Mutations in a nanobody designed against thioredoxin

Target, thioredoxin: MAHKAIELTDANFEEIINSDKPVLVDFWAEWCGPCRMVGPVVEELAGDYEGRVVVGKVDVDANPQTSAKFGIRSIPTLLVFKNGQVVDKQVGAVPKNVLAQKLDGQLA

Starting nanobody, numbered sequentially along the chain: QLQLVESGGGLVQAGGSMRLSCAASRNIIDYVVGWHRQAPGKQRELVAKIERTVPSYADSVKGRFTISRDNTKNTVYLQMNSLKVEDTAVYYCAALSRLSGDLYWGQGTQVTVSS

The two are predicted to dock like this:
Amino acid sequence: MAHKAIELTDANFEEIINSDKPVLVDFWAEWCGPCRMVGPVVEELAGDYEGRVVVGKVDVDANPQTSAKFGIRSIPTLLVFKNGQVVDKQVGAVPKNVLAQKLDGQLA
Amino acid sequence: QLQLVESGGGLVQAGGSMRLSCAASRNIIDYVVGWHRQAPGKQRELVAKIERTVPSYADSVKGRFTISRDNTKNTVYLQMNSLKVEDTAVYYCAALSRLSGDLYWGQGTQVTVSS
């Protein structure tokens, strides 16, 4: 399956979250069961909001600096950024419409 | 709060063996416990995990490393045999709650394999 969400790393994270658009970030790890349930939802949102929201994923195993900076203590965790600042947060797996409502709120 | 303390690292010659221990501050029966490693200049990678009694391994260590747990001691072990220079890394213990998704890391222990 082609991935529409971009890979965020300790190297590119700061540049991406300072986008002109809202940024949705999925913090995940390979060995996290619930993260695998959220991954497809995040890919759908990347497609649905193409051009309006930047959607990315951070592998917390590989990117400890980013995870630590935002105090990620459990996964999955999704953060919404606007102008480089966290404006919304979702801990745990949730349905697509919950995340979509958060994104729509940032596009008004 | 769960605390994890790694021990057992050090210097070993290629072909040798070493056992790492990860001691938890409390019961870890509901956690997936993993050993990760980070070699110089590389990203941290999962090496082995154990979920309940079922282990799994990265391809690079299959047949050489064995993960096990002793729930009476709240401890997880990584037995590393037939060590290679490529196994040189800081090894981290991590625990991921199956219930809450809470993720805890130890401080790491250095393993150095000399040729």

Every structure and every effect on binding described here is computed rather than measured.

1. The mutation L99G, in the nanobody's CDR3, increases predicted affinity. Neither leucine nor glycine keeps a lasting contact with thioredoxin here, so the contacts do not explain the gain. Glycine allows backbone angles that leucine does not, which may help the loop settle against the target. This mutant becomes the best design so far.

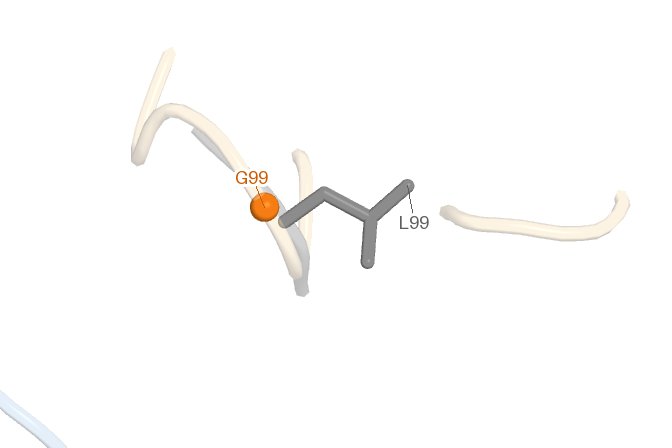
The L99G site, with no target residue near enough to draw; close-ups show the old side chain in gray, the new one in orange and target residues in blue. In every panel, a dashed line is a polar contact in that particular model; only those that persist from model to model count as bonds in the text.

2. With L103V, also in CDR3, the design ranks far lower. The nanobody's Leu103 rests against the target's Trp31, and its backbone forms a hydrogen bond with that of target Arg73. The valine mutant cannot be placed reliably on the target. Valine is hydrophobic too, but it is shorter and branches closer to the backbone, so it may fail to reach the tryptophan ring. Leu103 stays.

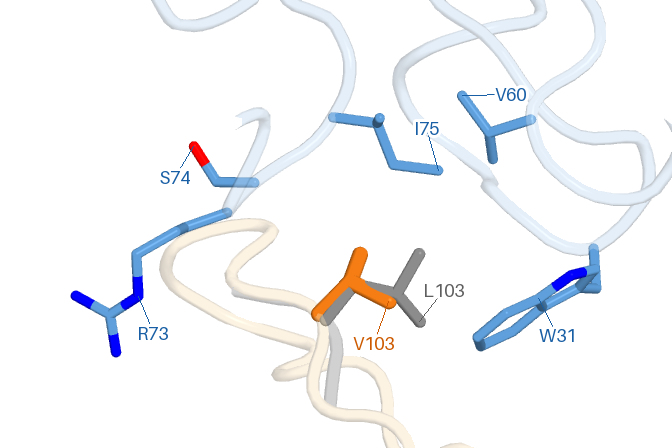
L103V with target residues Trp31, Val60, Arg73, Ser74 and Ile75.

3. A mutant combining A95F, G101W and D102Y in CDR3 ranks about level with the best design so far. Phe95, like the alanine, only grazes target Trp31. Trp101 keeps the glycine's backbone hydrogen bond to target Ile75 and adds packing against target Cys32 and Pro34. Tyr102 lies against target Arg73 and Ser74, which the aspartate merely brushes. Together the aromatic rings add contact without a predicted benefit, and none is carried forward.

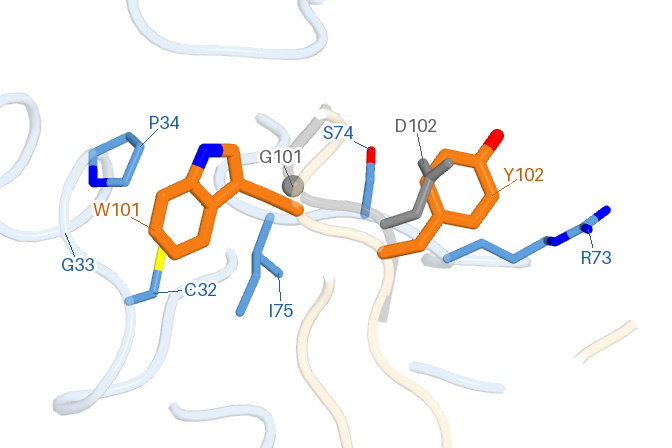
G101W and D102Y beside the target stretches Cys32 to Pro34 and Arg73 to Ile75.

4. K49L in CDR2, together with D102S and L103E in CDR3, is predicted to be severely damaging. In the best design so far, Lys49 has only marginal contact with target Trp31, as does Asp102 with target Arg73 and Ser74. The mutant has no dependable binding geometry. L103E is a natural suspect, since it puts a charge where leucine covers the target's tryptophan, but the three effects cannot be separated. All are dropped.

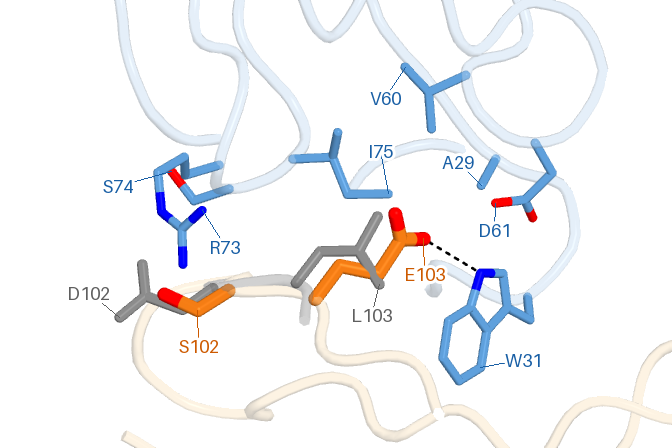
L103E and D102S with target residues including Trp31, Asp61, Arg73 and Ser74.

5. Predicted affinity decreases sharply with A95Y in CDR3. Both alanine and tyrosine make only glancing contact with target Trp31, so the interface offers no clear cause. Bulk alone is a doubtful explanation, because phenylalanine is accommodated here in mutant 3. The tyrosine hydroxyl may be hard to house within the nanobody, or the other mutations in that mutant may compensate for a large ring. Ala95 is kept.

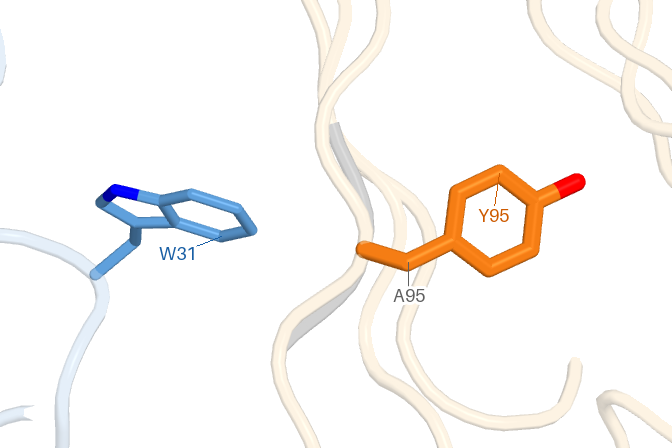
A95Y and the target's Trp31.

6. The CDR1 mutant V32L ranks much worse. The nanobody's Val32 sits against target Trp31, and with leucine in its place the modelled complex becomes uncertain. The mutation preserves hydrophobic character while adding a carbon and moving the branch point outward. This suggests that the shape of the side chain matters beside the flat, rigid indole ring. The design retains valine.

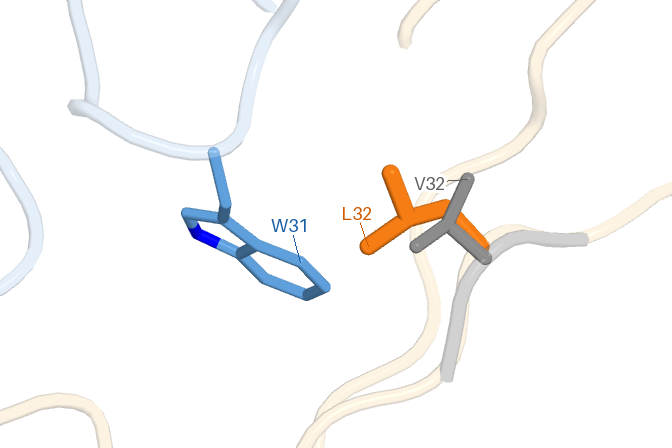
V32L, overlaid on the earlier design's pose, with target Trp31.

7. S56G, in CDR2, ranks higher than the best design so far. Position 56 has no persistent contact with thioredoxin before or after the serine side chain is removed, so any benefit is presumably indirect. One possibility is that glycine eases the local backbone conformation. S56G is carried forward alongside L99G.

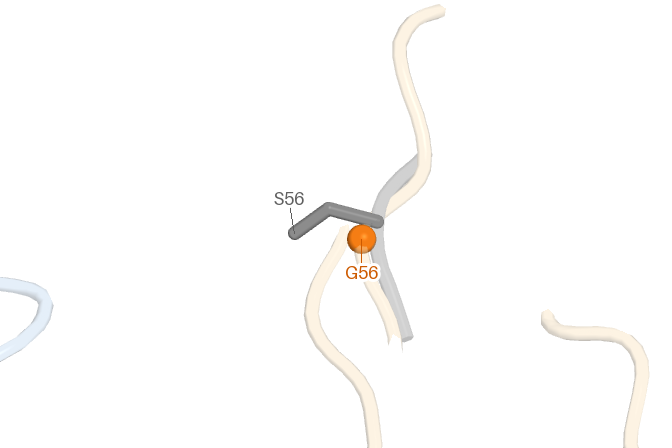
The S56G site, with no target residue close enough to be shown.

8. When V32M in CDR1 is combined with L96V and D102Q in CDR3, predicted affinity is far lower. Before the change, Val32 meets target Trp31, Leu96 spans target Trp31, Cys32 and Ile75, and Asp102 skims target Arg73 and Ser74. No trustworthy arrangement emerges for the mutant. Shortening Leu96 could leave a gap over this hydrophobic patch, and methionine could fit poorly at position 32, but neither effect is isolated here. None of the three is kept.

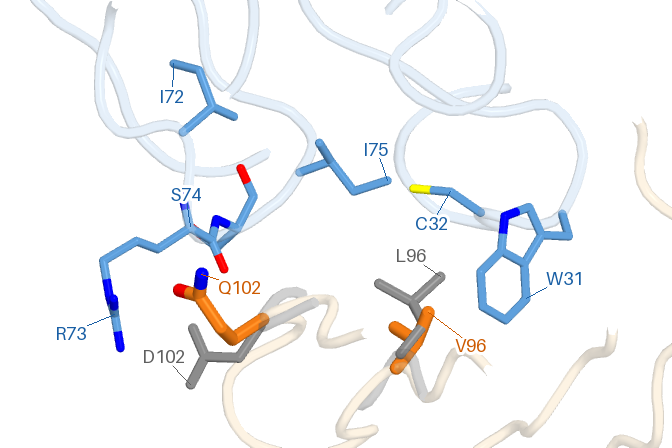
D102Q and L96V, overlaid on the earlier design's pose, with target Trp31, Cys32 and Ile72 to Ile75.

9. Introducing G34P at the end of CDR1 makes the design rank far worse. The nanobody's Gly34 is just within reach of target Trp31, while the proline mutant has no well-defined position on the target. Proline restricts the backbone and removes an amide hydrogen, so it may distort the strand that carries the nanobody's Val32 and His36, both of which contact that tryptophan. Its ring may also simply take up too much room. Gly34 remains.

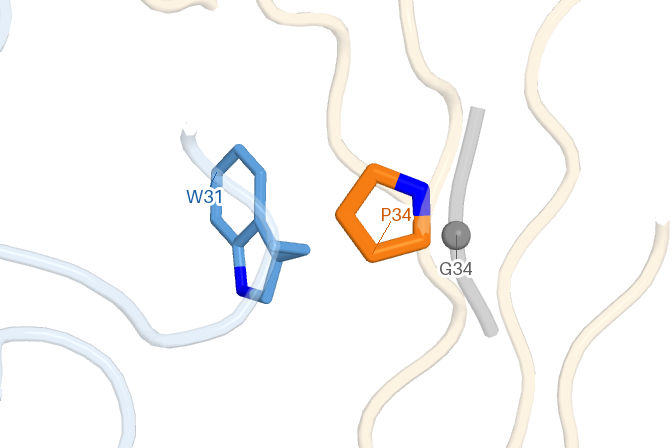
G34P shown with Trp31 of the target.

10. V32I in CDR1 is predicted to be tolerated, with essentially no change in rank. Isoleucine lies against target Trp31 as valine does. Both residues branch at the beta carbon, whereas leucine, with the same atoms as isoleucine, branches farther out and fares badly in mutant 6. The position therefore seems to prefer beta branching. With no clear gain, the best design so far keeps Val32.

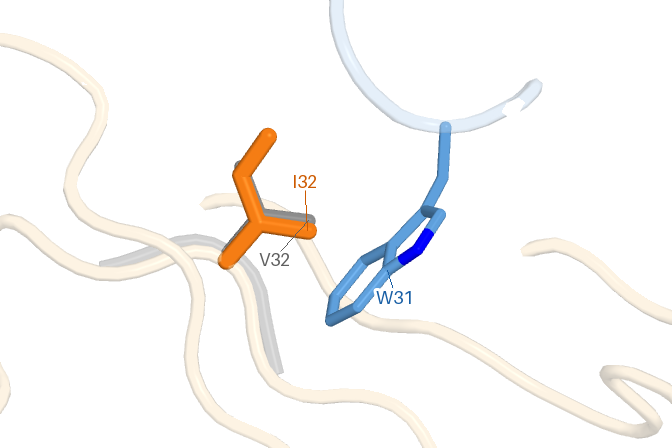
V32I next to target Trp31.

11. The CDR3 mutation L103Q lowers predicted affinity by a wide margin. Leucine gives target Trp31 a nonpolar partner, and with glutamine the prediction no longer settles on a credible complex. Glutamine has enough length but ends in a polar amide. Taken with L103V, this suggests that position 103 needs both reach and hydrophobicity, even though its hydrogen bond to target Arg73 uses only backbone atoms. Leucine is retained.

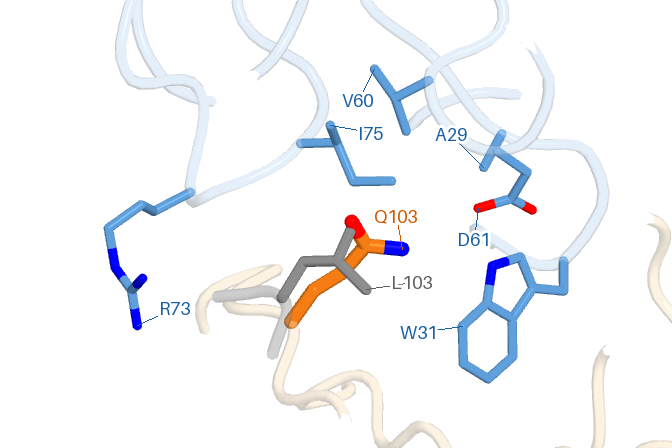
L103Q among target residues including Trp31, Val60, Asp61 and Arg73.

12. On its own, V32M in CDR1 ranks far lower. Methionine still lies against target Trp31, as valine does, so merely touching the ring is not enough. A long, flexible, unbranched side chain may support it less well, in keeping with the apparent preference for beta branching. This mutation could also account for the loss in mutant 8, which leaves the effects of L96V and D102Q unknown. It is not adopted.

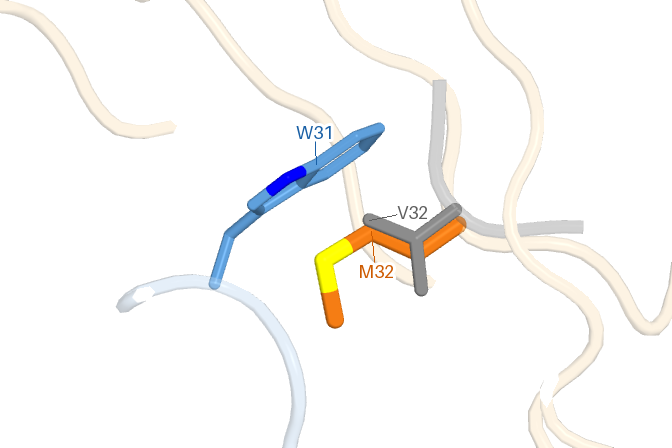
V32M alongside the target's Trp31.

13. Predicted affinity increases with V32I in CDR1, R52G in CDR2 and S100N in CDR3. Ile32 maintains the contact with target Trp31, position 52 has no stable target contact in either form, and Asn100 touches target Ser74 as lightly as serine does. Elsewhere, the nanobody's framework residue Arg44 regains packing against target Pro64, a contact also seen in the starting design. Since V32I alone is neutral, the gain probably involves one or both of the other mutations, or the combination. All three enter the best design so far.

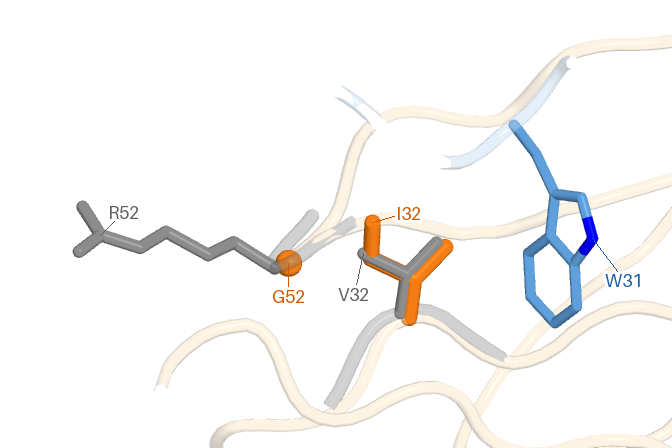
V32I and R52G, with target Trp31.

14. The mutant carrying I32V in CDR1, E51R in CDR2 and R98I in CDR3 ranks much worse. Of the replaced residues only Ile32 steadily contacts the target, at Trp31, and the mutant's placement is too uncertain to interpret. Valine serves about equally well at position 32 in an earlier design, which points toward the other two mutations. Reversing one charge and removing another might disturb the nanobody's own loops, though the target contacts cannot show this. The set is discarded.

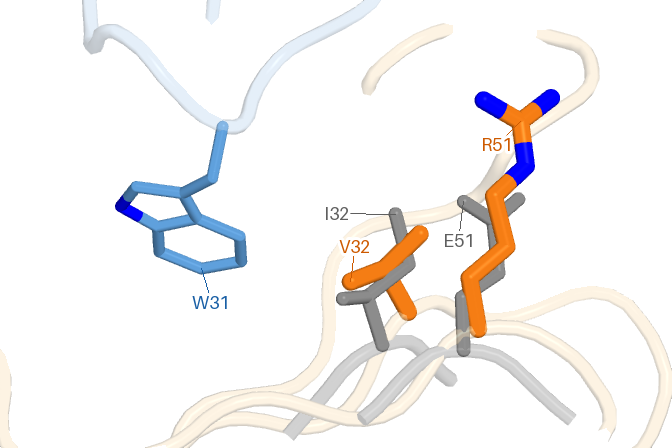
I32V and E51R, with target Trp31.

15. D102G in CDR3 is predicted to be highly damaging. Aspartate and glycine both make only faint contact with target Arg73 and Ser74, so no lost contact explains the result. Position 102 lies between the nanobody's Gly101 and Leu103, whose backbones hydrogen-bond to target Ile75 and Arg73, respectively. A further glycine may leave this segment too flexible to hold that pairing well. Asp102 stays.

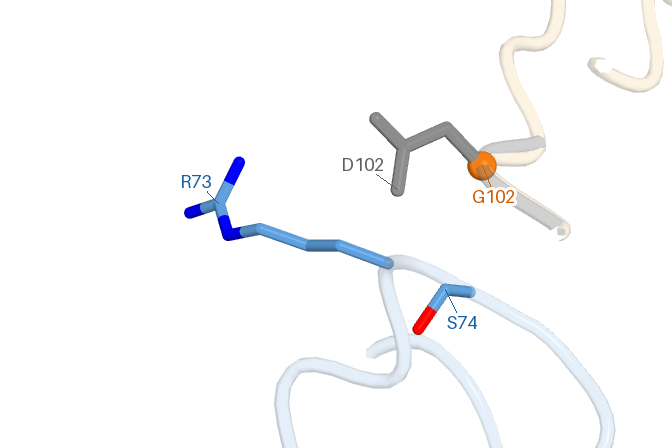
D102G with the target's Arg73 and Ser74.

16. With D102P at the same CDR3 position, predicted affinity is much lower. The aspartate sits at the fringe of target Arg73 and Ser74, and the proline mutant yields no reliable complex. Proline probably cannot adopt the backbone shape that the neighboring hydrogen bonds require. Both the most flexible residue and the most constrained one thus do poorly here, and aspartate is again retained.

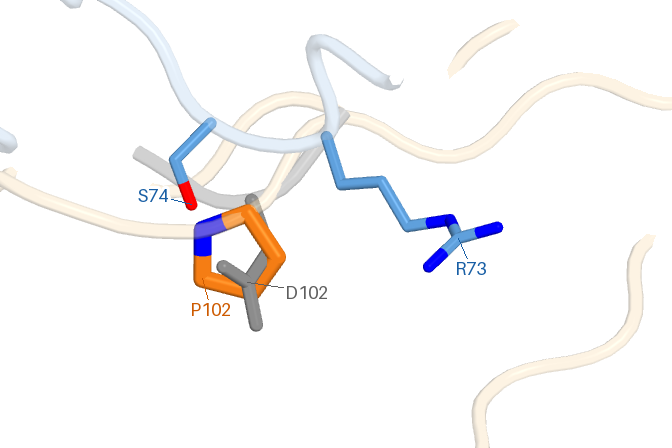
D102P near target residues Arg73 and Ser74.

17. Combining V33I in CDR1 with N100S and D102E in CDR3 leaves predicted affinity about the same. The contacts are slight before and after: position 33 with target Trp31, position 100 with target Ser74, and position 102 with target Arg73 and Ser74. Each mutation is chemically conservative and lies at the edge of the interface, which may be why the set is tolerated. None is carried forward.

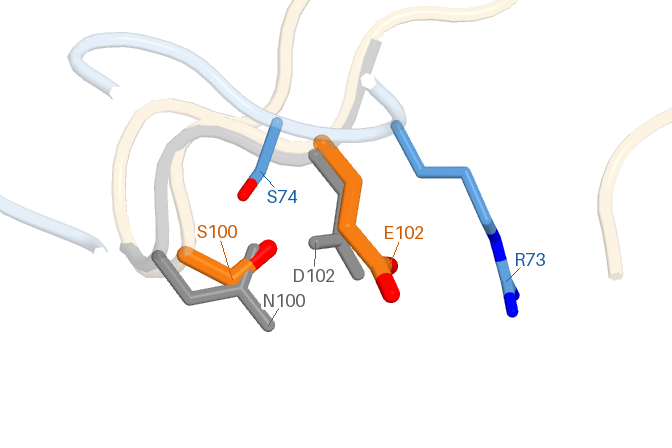
D102E and N100S with target Arg73 and Ser74.

The best design overall is mutant 13, which carries V32I, R52G, S56G, L99G and S100N. It ranks far higher than the starting nanobody, and its interface is predicted with confidence.

Final nanobody: QLQLVESGGGLVQAGGSMRLSCAASRNIIDYIVGWHRQAPGKQRELVAKIEGTVPGYADSVKGRFTISRDNTKNTVYLQMNSLKVEDTAVYYCAALSRGNGDLYWGQGTQVTVSS

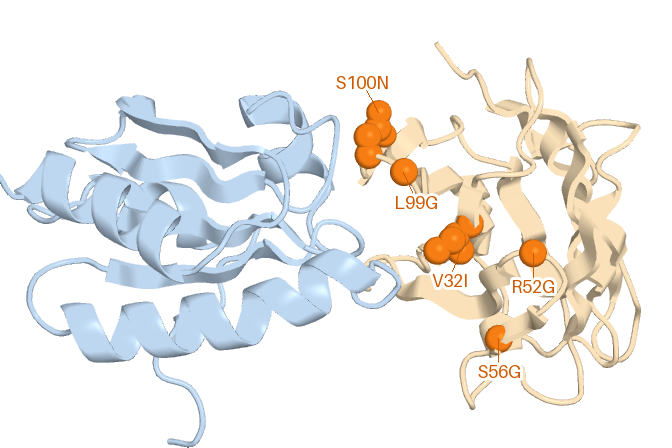
The whole final complex, with thioredoxin in pale blue, the nanobody in pale orange and the side chains that differ from the start as orange spheres.

Against this target, the predictions favor a binder that surrounds thioredoxin's Trp31 with closely fitted, mostly nonpolar side chains. The nanobody does so with Ile32, His36, Leu46, Ala94, Leu96 and Leu103. Position 32 does best with a beta-branched residue, valine or isoleucine, and position 103 with leucine. Leu96 also reaches target Cys32 and Ile75, which argues for keeping it, although it is never mutated alone.

Hydrogen bonds flank this hydrophobic center. On one side, the backbones of the nanobody's Gly101 and Leu103 pair with target Ile75 and Arg73. Position 102, between them, appears to need an ordinary backbone more than a particular charge, since glutamate and tyrosine are each tolerated in combination with other mutations. On the other side, framework His36 hydrogen-bonds to target Asp61, and Arg44 bonds to that residue's backbone while resting against target Pro64. The nanobody's Gln43, Leu46 and Trp105 add packing against target Ala62, Glu30 and Asp61, respectively. The case for these framework side chains rests on the modelled structure alone.

The predictions disfavor leucine or methionine at nanobody position 32, shorter or polar replacements for Leu103, glycine or proline at 102, proline at 34 and tyrosine at 95. Extra aromatic contact at the rim brings no net gain in the one combination tried. Every mutant that ranks higher introduces a glycine at a loop position without steady target contact, alone at 99 and 56 and alongside other mutations at 52. The predictions therefore favor preserving the fit around target Trp31 and the CDR3 backbone pairing, while varying the loops outside the contact surface with care, since the mutant that alters the charges at 51 and 98 ranks far lower.